Biochemist: The target is ClpS, the ATP-dependent Clp protease adapter protein of Leptothrix cholodnii: MSDQKPNTPNVPAPPDDGQGAVIAEKQLQRVEPPRVYQVVMLNDDFTPMEFVVMVLQQFFRHDLEAATQIMLKIHHEGRAVCGVYTQDVAATKVEMVQAAARRAGHPLQCTMEVA

The starting design is an 86-residue minibinder: NAEVERLERLLERLGELMEEAKQETREWLERVRQAGADGEVTPEQVRRAEERVARYMVQYDRFFARMAKEIEQQIAEAKAEVAEAQ

In silico complex, binder last:
């Protein structure tokens, strides 16, 4: 049993020819479920608590109680999971949060990692 | 009214969350103070932790006051709607 690094975009992709398309289709039919990513929000001493709660409600669809609990966890533990999504959705959530924070003048940091 | 009751429970629950957060923050400070007494951190490090906790307490109170004001507005609106319907 070998421990392998995640593949890079250049190497692990199936070939783009007709033969590669057939192989790619078989891989999709046989593969494990797509990886999901957790979106993680990081604590800082400058972003207002109410901004964090608003982001959790608007972009992650938490109600006020749940958003407050997540915000407090970020505050006390330094980070918390905001939600779990497929890769493309998680990346979109991260980008939207970062853009909203910078537009509002806050240093809030948000990232994603394999769940 | 079910909506008024829901909002009243939400307000109560938020208050409980903020008091729990304050208590956790106080307990953290006590551990820092003990570390200072044990010589594991400097008196300056203890003072900086005390200042940080004081700021956190202000932030907890400000956040709760703002959320409570919003929820109390919604409660008043919900009560007015029930009174008008009756």
């Amino acid at each position: 049993m070998s421990d392998q690094k995640p593949n890079t975009p250049n190497v692990p992709a199936p070939p783009d020819d007709g033969q590669g398309a057939v192989i790619a289709e078989k891989q999709l039919q046989r593969v494990e479920p797509p990886r999901v990513y957790q979106v993680v929000m990081l604590n800082d001493d400058f972003t207002p608590m109410e901004f964090v709660v608003m982001v959790l409600q608007q972009f992650f669809r938490h109600d006020l109680e749940a958003a407050t609990q997540i915000m407090l966890k970020i505050h006390h533990e330094g980070r918390a999971v905001c939600g779990v999504y497929t890769q493309d959705v998680a990346a979109t959530k991260v980008e939207m949060v970062q853009a909203a924070a910078r537009r509002a003048g806050h240093p809030l940091q948000c990232t994603m990692e394999v769940a | 009214n079910a909506e008024v009751e829901r909002l009243e429970r939400l307000l109560e629950r938020l208050g409980e969350l903020m008091e729990e957060a304050k208590q956790e923050t106080r307990e953290w400070l006590e551990r820092v103070r003990q570390a200072g007494a044990d010589g594991e951190v400097t008196p300056e490090q203890v003072r900086r932790a005390e200042e940080r906790v004081a700021r956190y307490m202000v932030q907890y109170d400000r956040f709760f006051a703002r959320m409570a004001k919003e929820i109390e507005q919604q409660i008043a609106e919900a009560k007015a709607e029930v009174a008008e319907a009756q």

Where do they meet?

Structural biologist: Two binder helices cover a mostly helical site. The first lays Leu14, Leu17, Met18 and Ala21 along the target's Leu64, Thr68, Gln69 and Leu72. The second sets Tyr60 and Phe63 against target Met49 and its surroundings. Binder arginines pair with the target's Asp45, Glu50 and Glu65, and polar side chains meet its His75 and His76. Every structure and outcome here is computed, and none is measured.

Biochemist: What happens with tyrosine 56 to alanine, in the binder's second helix?

Structural biologist: It slightly outperforms the start in silico and becomes the best design so far. Tyrosine hydrogen-bonds to target Asp45 and rests against His75, whereas alanine only grazes His75. Binder Arg52 also loses its salt bridge to Asp45, so the contacts don't explain the gain.

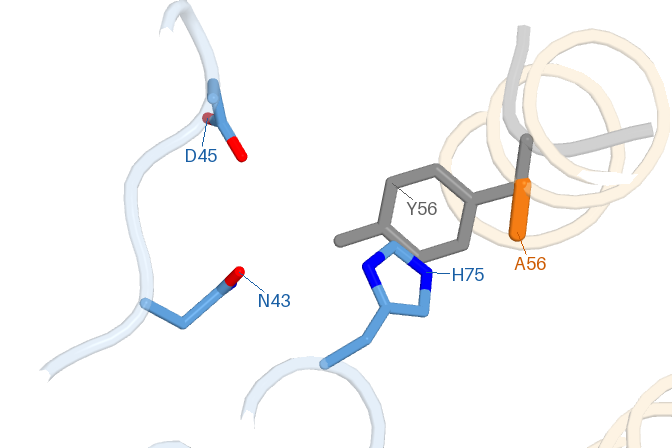
Tyrosine 56 (gray) to alanine (orange), with target Asn43, Asp45 and His75 in blue. Here and below, any dashes link polar atoms that lie close in one sampled model; a bond that most other predictions lack is treated as absent in the text.

Biochemist: And leucine 14 to glutamate, in the first helix?

Structural biologist: That underperforms by a wide margin and is dropped. Leucine sits against target Leu64 and Thr68, but with glutamate the binder cannot be placed reliably. Burying a charge on this largely nonpolar patch is probably costly.

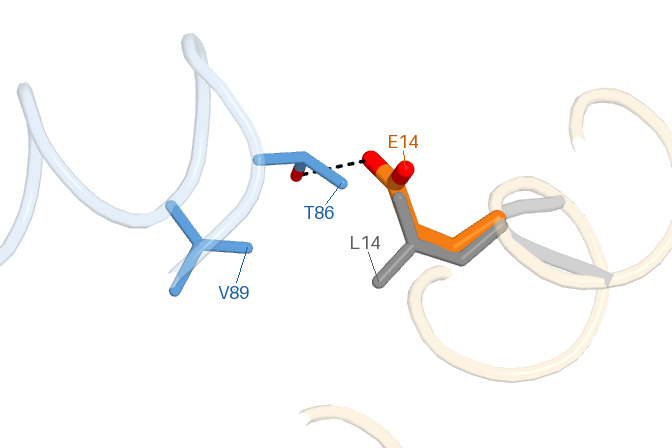
Leucine 14 to glutamate, with the old binder overlaid on the new pose and target Thr86 and Val89 drawn.

Biochemist: What about tyrosine 60 to phenylalanine, in the second helix?

Structural biologist: It underperforms in silico, so tyrosine stays. The ring still touches target Met49, Leu72 and His75, but meets His76 without the hydroxyl's hydrogen bond. That bond seems to matter in this design, even though binder Gln59 gains one to His75.

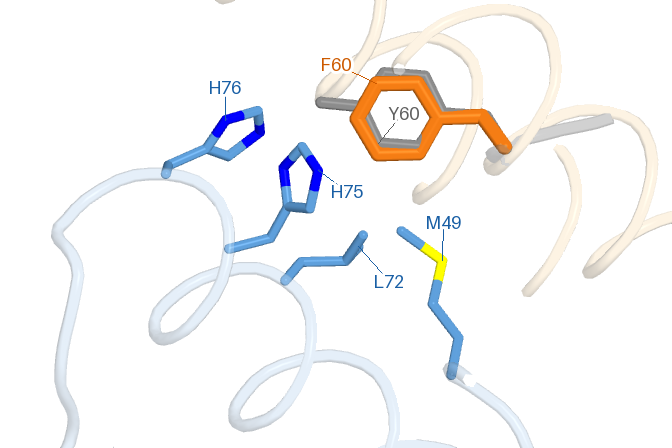
Tyrosine 60 to phenylalanine, among target Met49, Leu72, His75 and His76.

Biochemist: How does threonine 25 to aspartate fare, in the first helix?

Structural biologist: It outperforms the best design so far and is carried forward with Ala56. Threonine by now only brushes target His76, while aspartate hydrogen-bonds to it. A carboxylate is a good acceptor for a histidine's ring NH, which plausibly explains the gain.

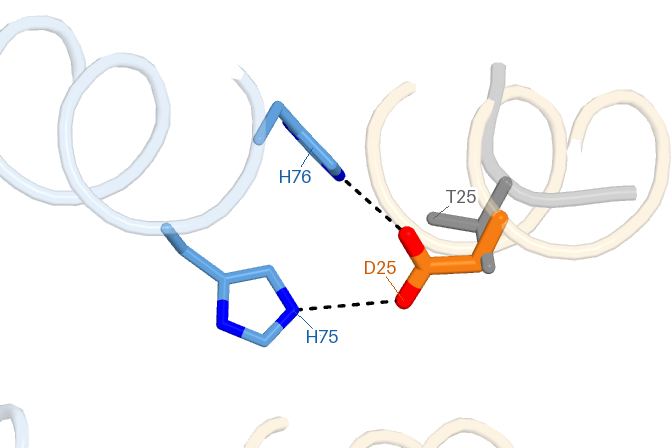
Threonine 25 to aspartate, beside target His75 and His76.

Biochemist: What does leucine 14 to isoleucine do?

Structural biologist: The two come out about level, and leucine remains. Isoleucine holds on to target Leu64 but loses Thr68, while binder Met67 picks up Leu64. Given the glutamate result, nonpolar character appears to matter more here than exact shape.

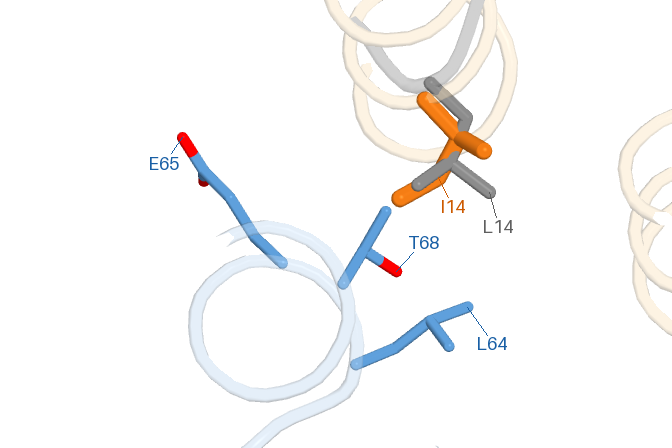
Leucine 14 to isoleucine, with target Leu64, Glu65 and Thr68.

Biochemist: And glutamate 24 to asparagine, in the first helix?

Structural biologist: This round is roughly a tie, so the change is left behind. Either side chain lies against target His76, suggesting that this contact needs no negative charge. Elsewhere, binder Met67 reaches target Leu64, and binder Arg66 loses its salt bridge to Glu50.

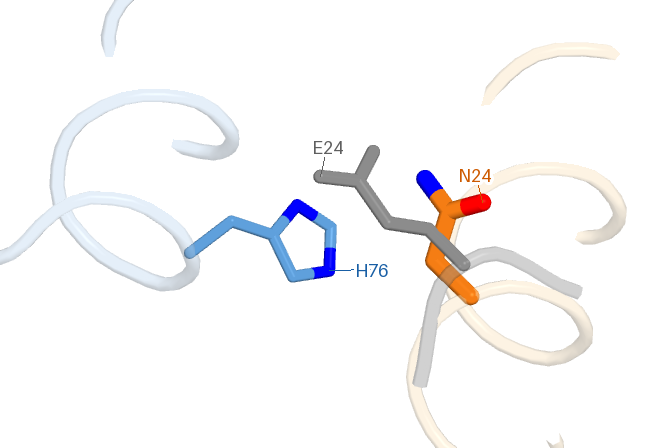
Glutamate 24 to asparagine, next to target His76.

Biochemist: What comes of leucine 17 to tyrosine, in the same helix?

Structural biologist: The variant underperforms and is set aside. Leucine covers target Thr68 and Gln69. Tyrosine keeps Gln69 but trades Thr68 for Glu65, to which it hydrogen-bonds, and binder Tyr60 stops resting on target His75. Binder Glu24, Arg55 and Met67 gain contacts with target His76, Asp45 and Leu64 respectively, but these apparently cannot make up for the packing that the bulkier ring disturbs.

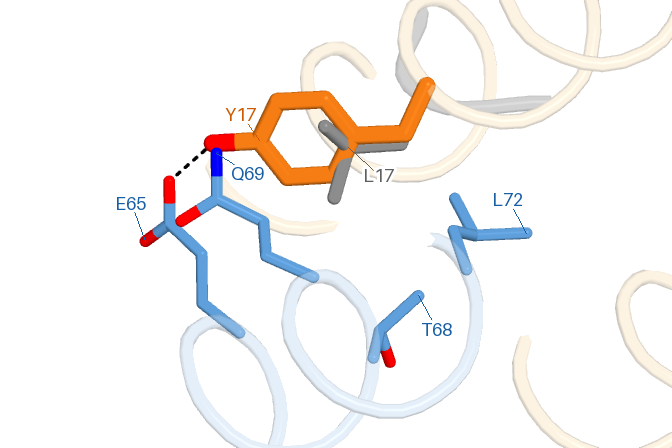
Leucine 17 to tyrosine, with target Glu65, Thr68, Gln69 and Leu72.

Biochemist: How about arginine 62 to lysine, in the second helix?

Structural biologist: It makes little difference in silico, and arginine is retained. The salt bridge to target Glu50 disappears, and the shorter lysine finds no lasting partner. Meanwhile binder Arg55 pairs with target Asp45, and binder Met67 meets Leu64. The original bridge may be dispensable, or these contacts may offset its loss.

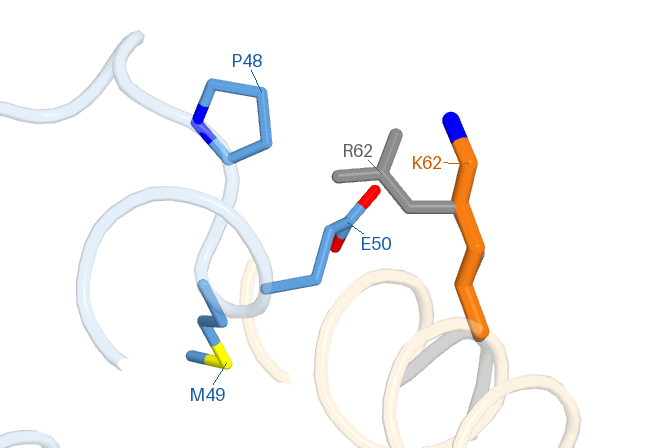
Arginine 62 to lysine, near target Pro48, Met49 and Glu50.

Biochemist: And alanine 56 to asparagine?

Structural biologist: It performs about as well as the best design so far, which keeps alanine. Asparagine turns a glancing touch on target His75 into a hydrogen bond. Perhaps that bond only repays the cost of taking the amide out of water.

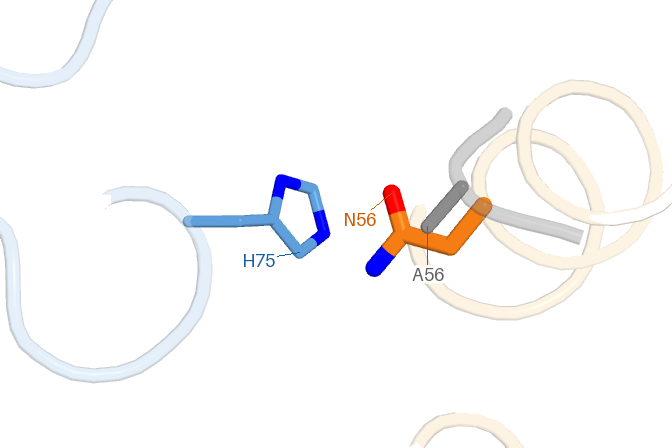
Alanine 56 to asparagine, beside target His75.

Biochemist: What follows from methionine 18 to serine, in the first helix?

Structural biologist: The outcome hardly moves, and methionine stays. It leans on target Leu72, whereas the small serine makes no stable contact. Binder Leu14 also lets go of target Leu64, and binder Arg66 of Glu50. Binder Phe64 and Met67 settle onto target Thr68 and Leu64, which may compensate.

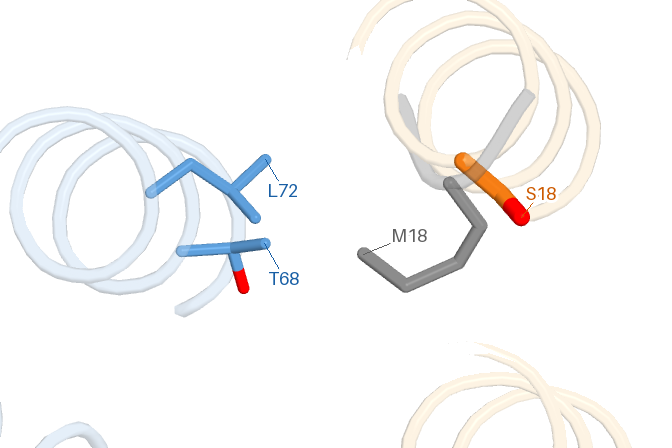
Methionine 18 to serine, with target Thr68 and Leu72.

Biochemist: What about glutamate 24 to lysine?

Structural biologist: Lysine slightly outperforms glutamate in silico and joins Ala56 and Asp25 in the best design so far. Both side chains rest against target His76, so the contacts offer no explanation. One possibility is that a positive charge sits more comfortably beside the binder's own Asp25.

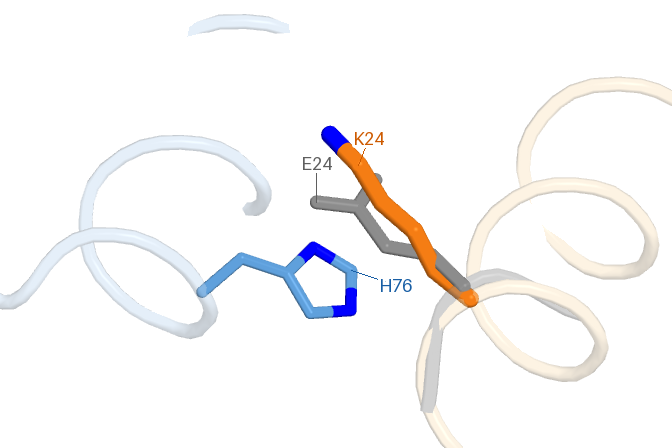
Glutamate 24 to lysine, next to target His76.

Biochemist: How does tyrosine 60 to phenylalanine fare in this design?

Structural biologist: This time it comes out about even, and tyrosine is kept. The ring stays against target Met49, Leu72 and His75, but the hydrogen bonds to His75 and His76 go. Binder Asp25, absent in the earlier round, gains a bond to His75 and may cushion the loss of the hydroxyl.

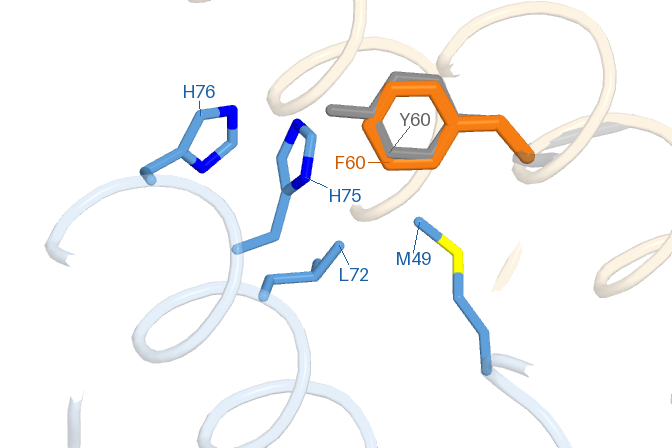
Tyrosine 60 to phenylalanine, with target Met49, Leu72, His75 and His76.

Biochemist: And phenylalanine 63 to methionine, in the second helix?

Structural biologist: It roughly matches the best design so far and isn't adopted. Phenylalanine spans target Met49, Glu50, Val53, Thr68 and Met71, and methionine gives up Val53 and Thr68. Binder Met18 and Tyr60 lose their packing against Leu72 and His75, while binder Asp25 bonds to His75 and binder Lys24 and Trp28 touch target Asn7 and Gln4. A flexible nonpolar chain seems an adequate substitute, though so many shifts blur the reason.

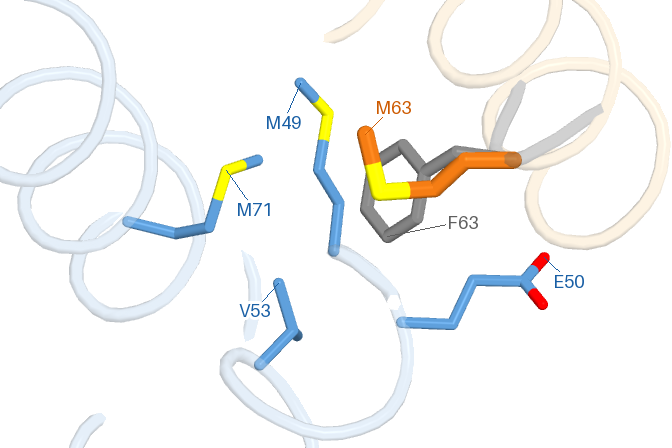
Phenylalanine 63 to methionine, with the old binder overlaid on the new pose and target Met49, Glu50, Val53 and Met71 drawn.

Biochemist: What does tyrosine 60 to threonine do?

Structural biologist: Threonine underperforms in silico and is discarded. It only skims target Met49, giving up Leu72 and both histidines. Binder Arg66 loses its bridge to Glu50, while binder Trp28 and Gln45 reach target Lys5 and Met1. Since phenylalanine holds level in this same design, the missing ring is the likely cause.

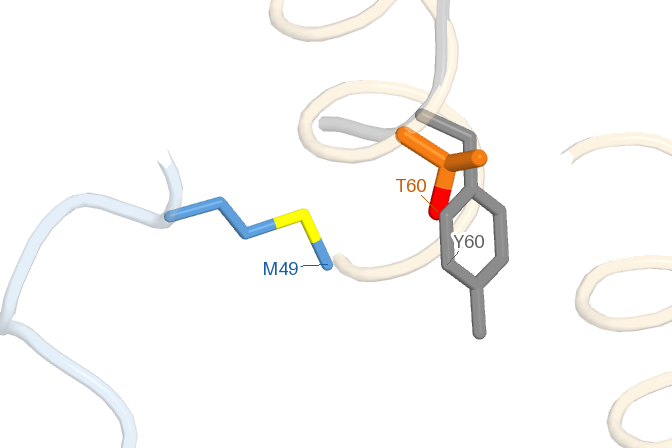
Tyrosine 60 to threonine, with the old binder overlaid on the new pose and target Met49 drawn.

Biochemist: And phenylalanine 63 to tyrosine?

Structural biologist: Neither clearly outperforms the other, so phenylalanine remains. Tyrosine keeps the same neighbours and adds a hydrogen bond to target Thr68. As with methionine, nonpolar bulk against Met49 and Met71 may be what counts.

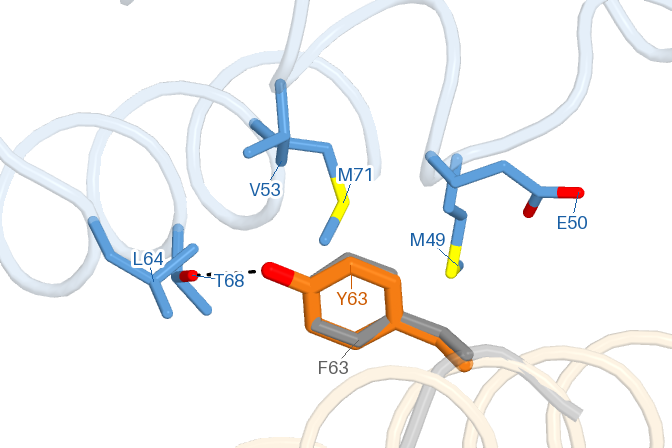
Phenylalanine 63 to tyrosine, among target Met49, Glu50, Val53, Leu64, Thr68 and Met71.

Biochemist: Which design is best overall?

Structural biologist: The one combining tyrosine 56 to alanine, threonine 25 to aspartate and glutamate 24 to lysine. It far outperforms the start in silico, with a confidently predicted interface: NAEVERLERLLERLGELMEEAKQKDREWLERVRQAGADGEVTPEQVRRAEERVARAMVQYDRFFARMAKEIEQQIAEAKAEVAEAQ

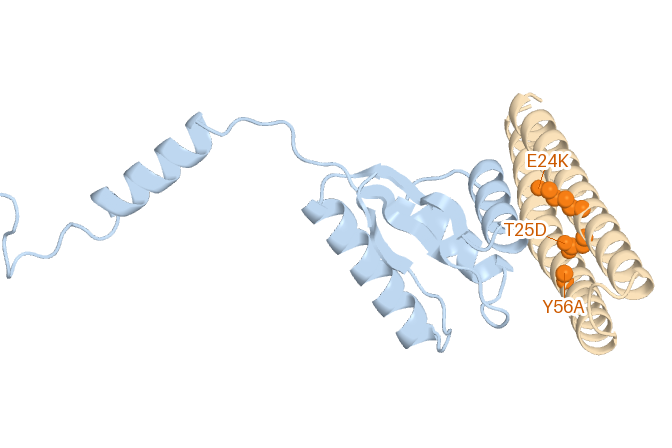
The final complex, with the target pale blue, the binder pale orange and side chains that differ from the start as orange spheres.

Biochemist: So what does this target want from a binder?

Structural biologist: The predictions favor a nonpolar core with polar partners for the histidines. On the binder's first helix, that means leucine or isoleucine at 14 against target Leu64, leucine at 17 over Thr68 and Gln69, and aspartate at 25 for His76, with a slight preference for lysine at 24.

On the second helix, they favor an aromatic ring at 60 across target Met49, Leu72 and His75, with tyrosine the safer choice. Position 63 accepts phenylalanine, tyrosine or methionine, and a smaller residue does slightly better than tyrosine at 56. Binder Arg13, Arg52 and Arg66 pair with the surrounding acids, though their worth is untested, while Met18 and Arg62 appear replaceable.

The predictions disfavor glutamate at 14, tyrosine at 17 and loss of the ring at 60, and they do not reward every added hydrogen bond.